# Side-chain substitutions in a minibinder against PsiF

The target was the phosphate starvation-inducible protein PsiF from Steroidobacter.

Target sequence: MQPLCRSTALAVLVLLGAVPGYAAEEQAMQQKMADCSAQAQAQNLIGDVHESFMKMCMDPKYKSASQQEMLKKCHISASAQDFKGDALHQFMNTCMKQ

Starting binder sequence: SEIDPMIIILESIKSKDDPATRKKIEKAIELFRKIKESNDIEEYAEEVLDALFDVLDSTGSTLVMYVIINFYRLVADNQ

The predicted pose of the binder on its target:
């Protein structure tokens, strides 16, 4: 009778180390850094200006693309209505919160 | 200080070609400095926004849009 070769294949279960959450967080941060760096490079920002821009762009509360689009839309609408001073600020506060 | 990055950006875009635009930018910088000295954002918020929109109208600058957006967030966080 031949002995069956028994490798304890149960040790193969150590493959549970991949956690999708960790990879997704790192990838999102790398993407944001790449986007901010590309914008800084497109404007030829260097030195203190580059650092200052990156600080604002990398802020977790800042979603630059959508907020810039909203600012453009709100400002165009305010200008079309000839809002100034307090009326402008009240309109922009409401419009920017959408 | 969260104000310093905004001042640095505005200094970088001061127009050498258009004295009227440079004056608008210098006004905005002056107001940010008053915020730093007084540590009172709400007192100057309307004047800052007026000055920044004047700069945006004159320049169309994406950097000025960044400053405006970040200033709105700073005002909201200070309430």
């Amino acid at each position: 009778m031949q002995p069956l070769c028994r490798s304890t294949a149960l040790a193969v279960l150590v493959l549970l180390g991949a956690v999708p959450g960790y990879a997704a967080e790192e990838q999102a941060m790398q993407q944001k850094m790449a986007d901010c760096s590309a914008q800084a490079q497109a404007q030829n920002l260097i030195g203190d200006v580059h650092e200052s821009f990156m600080k604002m762009c990398m802020d977790p509360k800042y979603k630059s693309a959508s907020q810039q689009e909203m600012l453009k839309k709100c400002h165009i609408s305010a200008s079309a209505q000839d809002f100034k001073g307090d009326a402008l600020h009240q309109f922009m506060n409401t419009c920017m919160k959408q | 200080s969260e104000i310093d990055p905004m001042i640095i950006i505005l200094e970088s875009i001061k127009s050498k070609d258009d004295p009227a635009t440079r004056k608008k930018i210098e006004k905005a910088i002056e107001l940010f400095r008053k915020i730093k000295e007084s540590n009172d954002i709400e007192e100057y918020a309307e004047e800052v926004l007026d000055a920044l929109f004047d700069v945006l109208d004159s320049t169309g600058s994406t950097l000025v849009m960044y400053v405006i957006i970040n200033f709105y967030r700073l005002v909201a966080d200070n309430q």

Every structure and every effect on binding described here was predicted by computation rather than measured.

## Helices 3 and 4 of the binder

The first mutant put phenylalanine in place of the binder's Leu56, which grazed target His75, and aspartate in place of Arg73, which lay against target Lys61 and Tyr62 and hydrogen-bonded to that lysine's backbone. The pair was predicted to be neutral, so the starting design remained the running best. Phe56 sat more fully on target His75, while Asp73 only brushed the target, so a gain may have offset a loss.

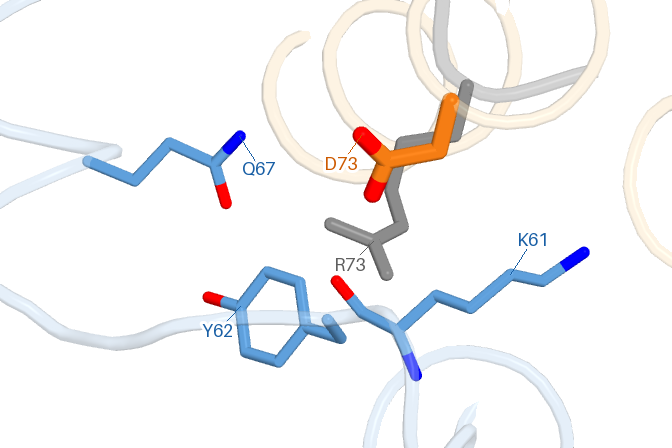
Aspartate in place of Arg73 near target Lys61, Tyr62 and Gln67, with the old side chain gray, the new one orange and target residues blue. Throughout, dashed lines are the polar contacts of just the one model drawn; the text follows the consensus of the predictions, so the two can differ.

Next came tyrosine in place of the binder's Phe53, which touched target Leu71, His75 and Met92, and threonine in place of Asp57, which skimmed target His75. This was predicted to be strongly beneficial, and both substitutions were carried forward in the new running best. Tyr53 rested on target Met92 and Thr57 on target Leu88. Binder Asp50 gained hydrogen bonds to target His89 and Asn93, and binder Asp54 gained one to the same histidine. Removing a charge near a leucine may have helped helix 3 settle, though neither substitution was tested alone.

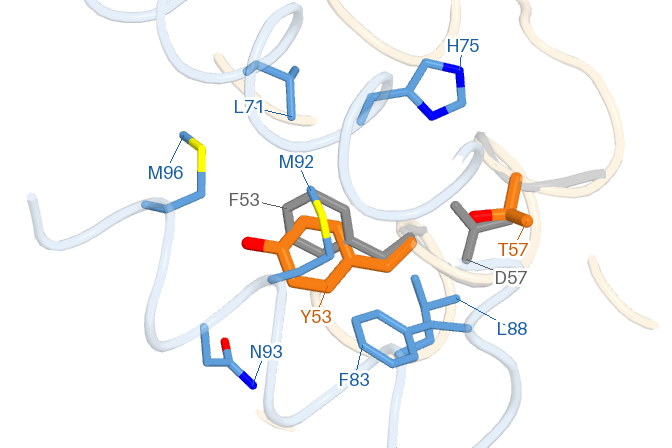
Tyrosine in place of Phe53 and threonine in place of Asp57 near target His75, Leu88 and Met92, with the old binder overlaid on the new pose.

The third mutant had arginine in place of Ile9, isoleucine in place of Leu63 and asparagine in place of Tyr72. Ile9 had contacted target Ser52, Phe53 and Met56; Leu63, target Gln43, Leu45 and Phe53; and Tyr72, target Met96. The combination was predicted to be strongly deleterious. The binder adopted a different pose, and none of the new residues held a steady contact. Placing a charge against a largely nonpolar patch was one plausible cause.

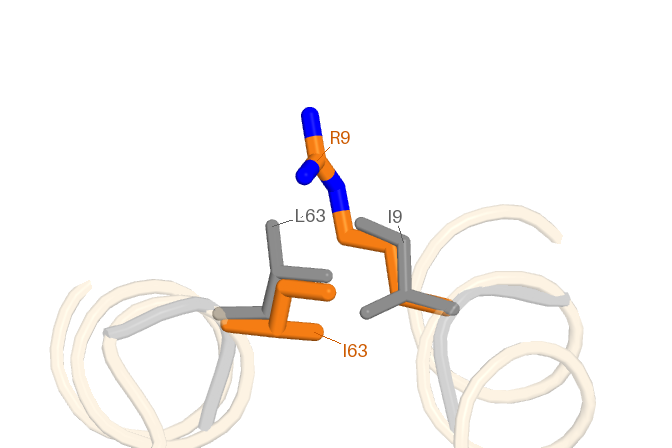
Arginine in place of Ile9 and isoleucine in place of Leu63, with the old binder overlaid on the new pose and no target residue near enough to draw.

Methionine in place of Tyr53, which touched target Met92, was paired with valine in place of Asn70, which touched target Met56 and Tyr62. A strongly deleterious effect was predicted. Met53 reached target His75, Leu88 and Met92, but binder Asp50 lost its hydrogen bonds and Val70 kept only target Met56. Wider contact at one position apparently did not make up for losses elsewhere.

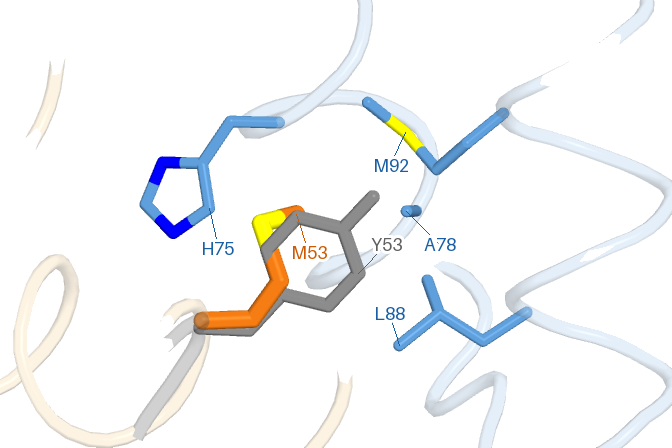
Methionine in place of Tyr53 among target His75, Leu88 and Met92, with the old binder overlaid on the new pose.

## Helix 1 and the rest of the binding face

Another mutant combined serine in place of Met6, valine in place of Thr57 and valine in place of Leu63. Met6 had grazed target Met56, Thr57 had met target Leu88, and Leu63 had covered target Gln43, Leu45 and Phe53. These changes were predicted to be strongly deleterious. No reliable pose emerged, so contacts could not explain the result, although valine may have been too short to replace the leucine.

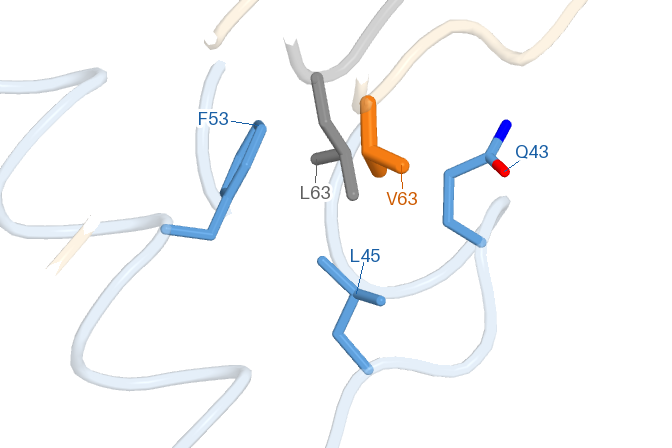
Valine in place of Leu63 beside target Gln43, Leu45 and Phe53.

Then came asparagine in place of Ser12, lysine in place of Tyr53 and methionine in place of Leu56. Ser12 had touched target Val49, Tyr53 target Met92, and Leu56 target Leu71 and His75. The prediction was strongly deleterious, and the binder could not be placed with confidence. A charged lysine may have been a poor partner for the target's methionine.

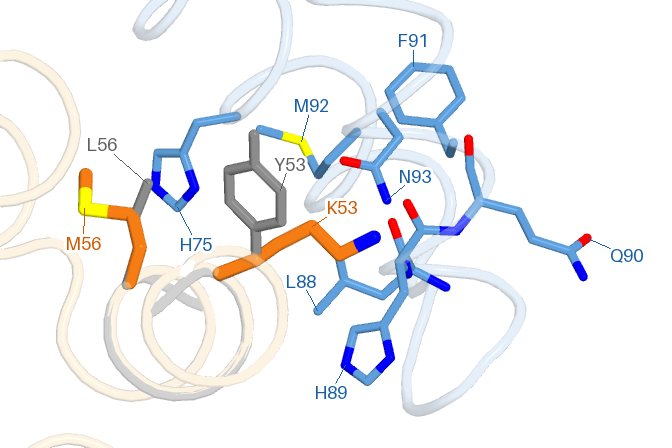
Lysine in place of Tyr53 and methionine in place of Leu56, overlaid on the earlier pose near target His75, Leu88 and Met92.

Asparagine in place of Ile8 was tried with glycine in place of Arg73 and serine in place of Asp77. Ile8 had lain on target Asp48, Val49 and Ser52. Arg73 had formed a salt bridge with target Asp59 and touched target Lys61, which Asp77 only grazed. Together they were predicted to be strongly deleterious. Asn8 hydrogen-bonded to target Ser52 and the target's Asp48 backbone but left its Val49, while Gly73 made no steady contact and Ser77 met target Lys61. The new hydrogen bonds seemingly did not repay the lost packing, and glycine may also have loosened helix 4.

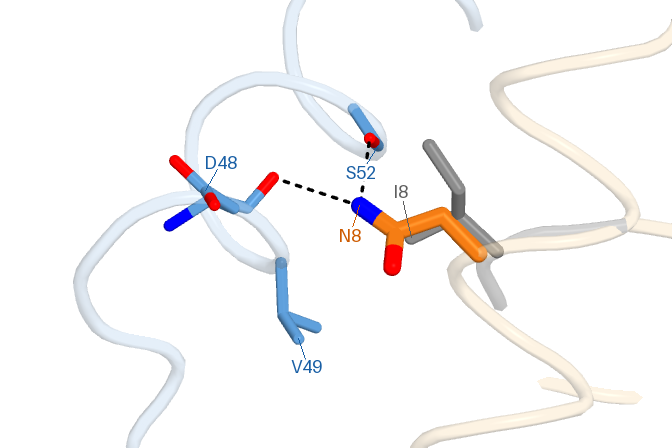
Asparagine in place of Ile8 beside target Asp48, Val49 and Ser52.

## Around target Phe53 and Met56

The next mutant carried lysine in place of Ile9, asparagine in place of Asp54 and phenylalanine in place of Leu63. Ile9 and Leu63 had shared target Phe53, and Asp54 had hydrogen-bonded to target His89. It was predicted to be strongly deleterious and gave no dependable pose. Added charge and bulk around the target's phenylalanine were possible reasons.

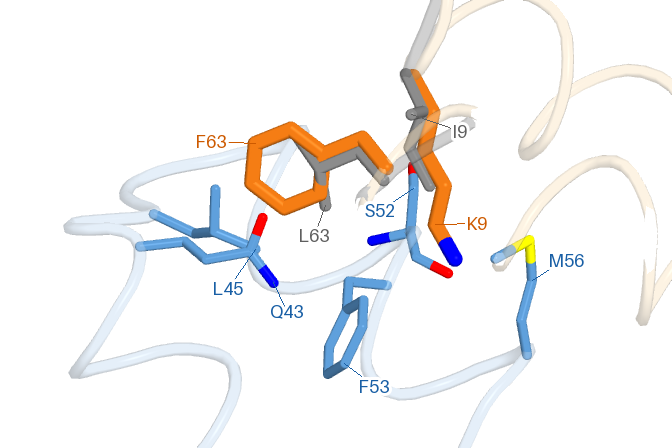
Lysine in place of Ile9 and phenylalanine in place of Leu63, overlaid on the earlier pose near target Leu45, Phe53 and Met56.

Phenylalanine in place of Leu63, the partner of target Gln43, Leu45 and Phe53, was also paired with isoleucine in place of Val67, which grazed target Met56. This too was predicted to be strongly deleterious, with the pose left uncertain. Both substitutions kept the surface nonpolar, which suggested that shape mattered here as well as hydrophobicity.

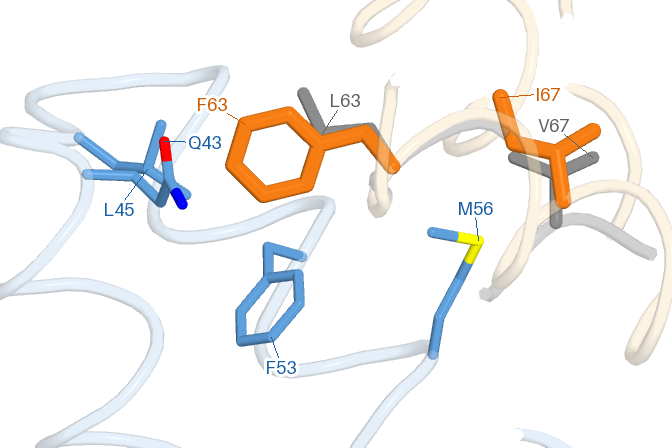
Phenylalanine in place of Leu63 and isoleucine in place of Val67 near target Gln43, Leu45, Phe53 and Met56.

Isoleucine in place of Ser12, serine in place of Thr62 and tryptophan in place of Asn70 followed. Ser12 had touched target Val49, Thr62 target Gln43, and Asn70 target Met56 and Tyr62. The set was predicted to be deleterious. Ile12 kept its partner, Ser62 hydrogen-bonded to target Gln43, and Trp70 added target Phe53. However, binder Leu56 lost target Leu71 and binder Met65 lost target Lys72, perhaps because the added bulk shifted the helices.

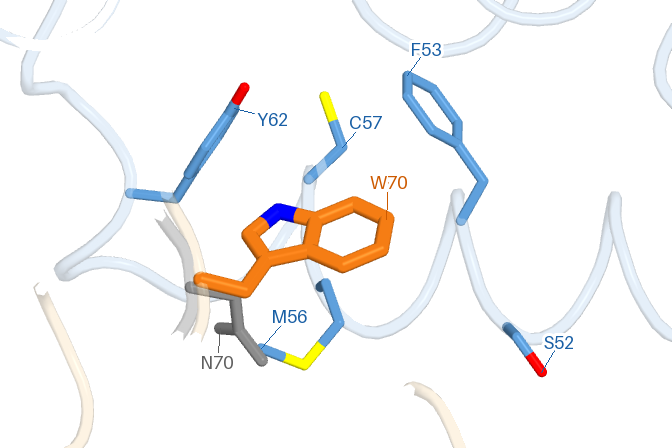
Tryptophan in place of Asn70 near target Phe53, Met56 and Tyr62.

## The target's Asp59 to Tyr62 loop and nearby helices

Valine in place of Ile8, which touched target Asp48, Val49 and Ser52, came with methionine in place of Arg73, which touched target Asp59 and Lys61. A deleterious effect was predicted. Val8 kept the same partners, Met73 traded the salt bridge for contact with target Tyr62, and binder Ile9 slipped off target Met56. Looser packing of helix 1 may have contributed.

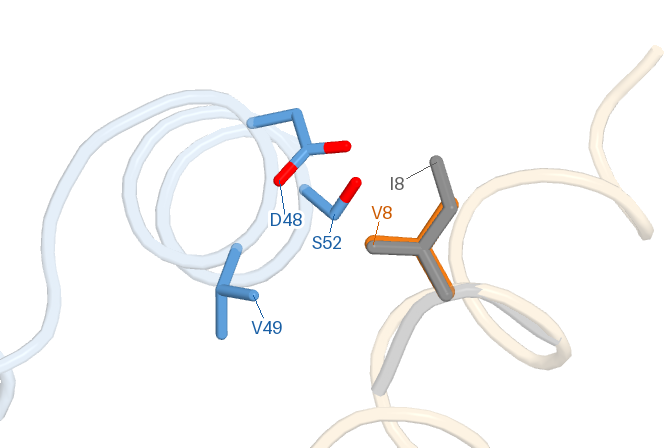
Valine in place of Ile8 beside target Asp48, Val49 and Ser52.

The following mutant had serine in place of Asn70, which touched target Met56 and Tyr62, and asparagine in place of Tyr72, which touched target Met96. It was predicted to be deleterious. Ser70 retained only target Met56, Asn72 found no steady partner, and binder Arg73 lost its salt bridge. The smaller side chains probably lacked the necessary reach.

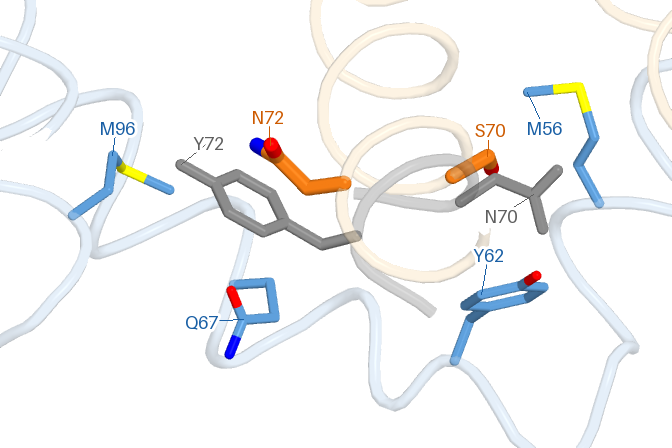
Serine in place of Asn70 and asparagine in place of Tyr72 near target Met56, Tyr62 and Met96.

Valine in place of Leu63 was then combined with methionine in place of Tyr66. Leu63 had covered target Gln43, Leu45 and Phe53, while Tyr66 had hydrogen-bonded to target Gln39 and leaned on target Phe53 and Tyr62. The predicted effect was strongly deleterious. Val63 reached only target Phe53, and Met66 met target Phe53, Met56 and Cys57 without the hydrogen bond. Binder Asp54 also lost target His89, suggesting that the disturbance spread to helix 3.

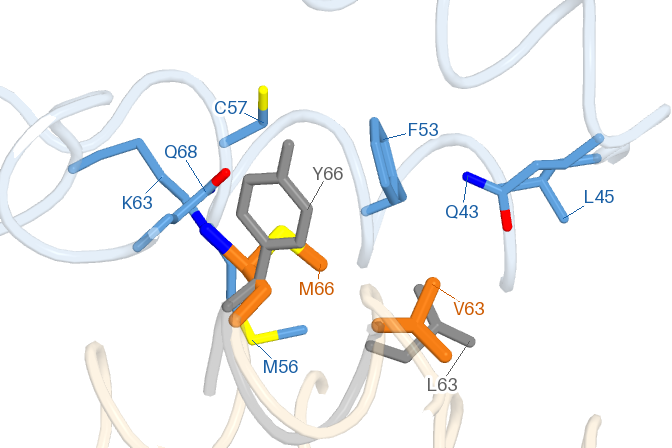
Methionine in place of Tyr66 and valine in place of Leu63 near target Leu45, Phe53, Met56 and Cys57.

## Helix 3 and the end of helix 4

Serine in place of Asp54, histidine in place of Leu56 and isoleucine in place of Arg73 came next. Asp54 had bonded to target His89, Leu56 had touched target Leu71 and His75, and Arg73 had paired with target Asp59. This mutant was predicted to be strongly deleterious. Ile73 touched target Lys61, but Ser54 and His56 had no steady contacts, and binder Asp50 lost its hydrogen bonds. A poorer seating of helix 3 was the likely cost.

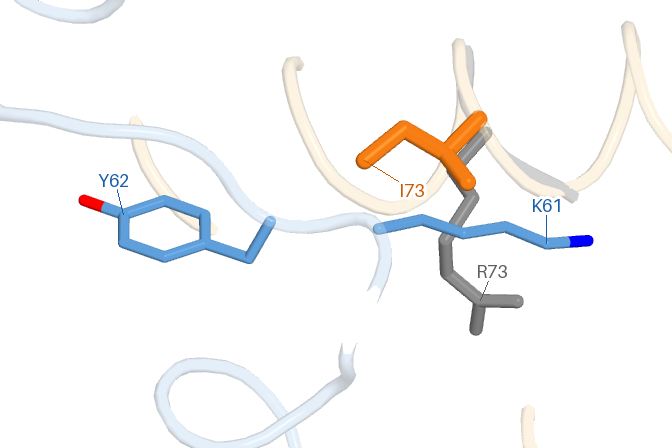
Isoleucine in place of Arg73 near target Lys61 and Tyr62, with the old binder overlaid on the new pose.

Another mutant put arginine in place of Tyr53, phenylalanine in place of Leu56 and aspartate in place of Asn70. Tyr53 had rested on target Met92, Leu56 on target Leu71 and His75, and Asn70 on target Met56 and Tyr62. It was predicted to be strongly deleterious, and no trustworthy pose was found. Phe56 had appeared earlier in a neutral mutant, so suspicion fell more on the new charges facing target methionines.

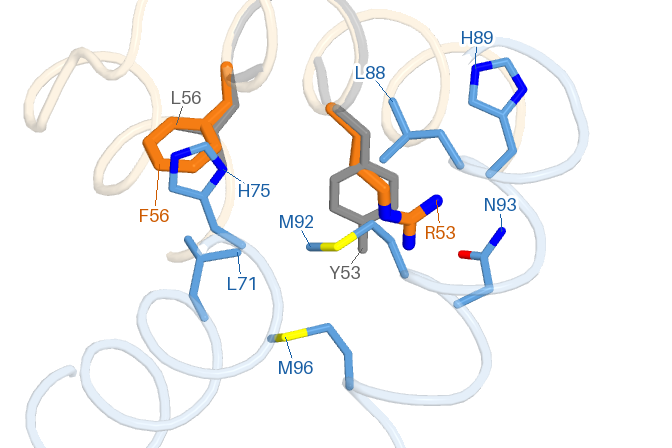
Arginine in place of Tyr53 and phenylalanine in place of Leu56, overlaid on the earlier pose near target Leu71, His75 and Met92.

Tyrosine in place of Asp50 was tried with isoleucine in place of Thr57 and asparagine in place of Arg73. Asp50 had hydrogen-bonded to target His89 and Asn93, Thr57 had touched target Leu88, and Arg73 had paired with target Asp59. The mutant was predicted to be beneficial and became the running best. Tyr50 preserved both hydrogen bonds and added packing against target Asn93, Ile57 spanned target Ala78, Ser79 and Leu88, and Asn73 hydrogen-bonded to target Gln67. Fuller packing along helix 3 may have helped, though no single substitution could be credited. The salt bridge to target Asp59 appeared dispensable.

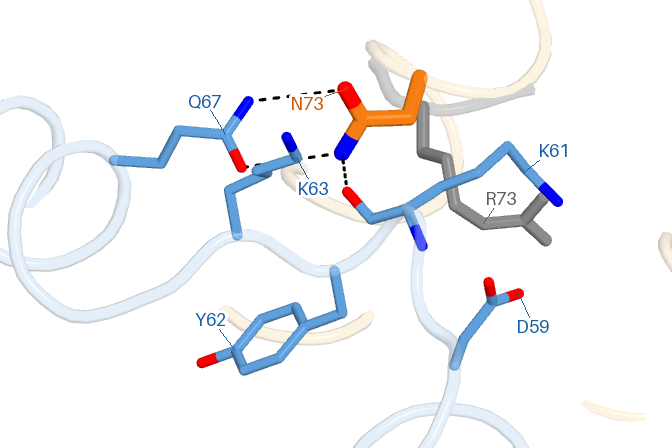
Asparagine in place of Arg73 near target Asp59, Lys61 and Gln67.

## The whole interface

That last mutant was the best design overall. Its five substitutions, giving Tyr50, Tyr53, Ile57 and Asn73 with position 57 changed twice, were together predicted to be strongly beneficial relative to the start, and its interface was modelled with confidence.

Final binder sequence: SEIDPMIIILESIKSKDDPATRKKIEKAIELFRKIKESNDIEEYAEEVLYALYDVLISTGSTLVMYVIINFYNLVADNQ

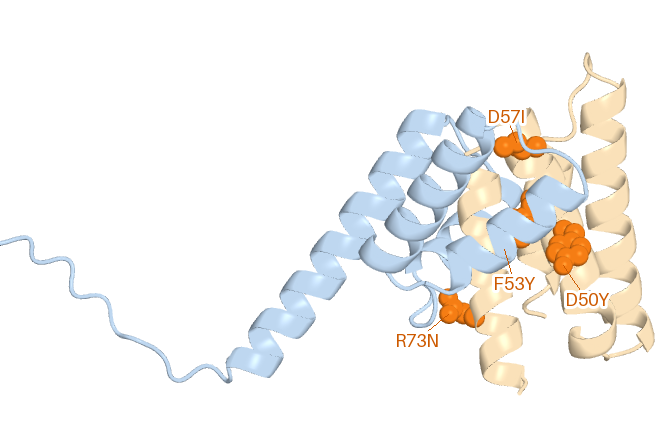
The final complex, with the target pale blue, the binder pale orange and the side chains that differ from the start as orange spheres.

The predictions favored nonpolar cover around target Val49, Phe53 and Met56, supplied by binder Ile8, Ile9, Leu63 and Tyr66, with the tyrosine also hydrogen-bonding to target glutamines. Binder Leu56, Met65, Ile68 and Ile69 gave similar cover to target Leu71. On helix 3, the preferred combination was tyrosines at 50 and 53, isoleucine at 57 and aspartate at 54, which joined packing on target Leu88 and Met92 to hydrogen bonds with target His89 and Asn93. Neutral asparagines suited binder positions 70 and 73.

The predictions argued against charges at binder positions 9, 53 and 70, against reshaping Leu63, and against shrinking Ile8, Tyr66 or Tyr72, although each was tested only alongside other substitutions. They favored added packing only in mutants that also had helix 3 hydrogen-bonded to target His89 and Asn93.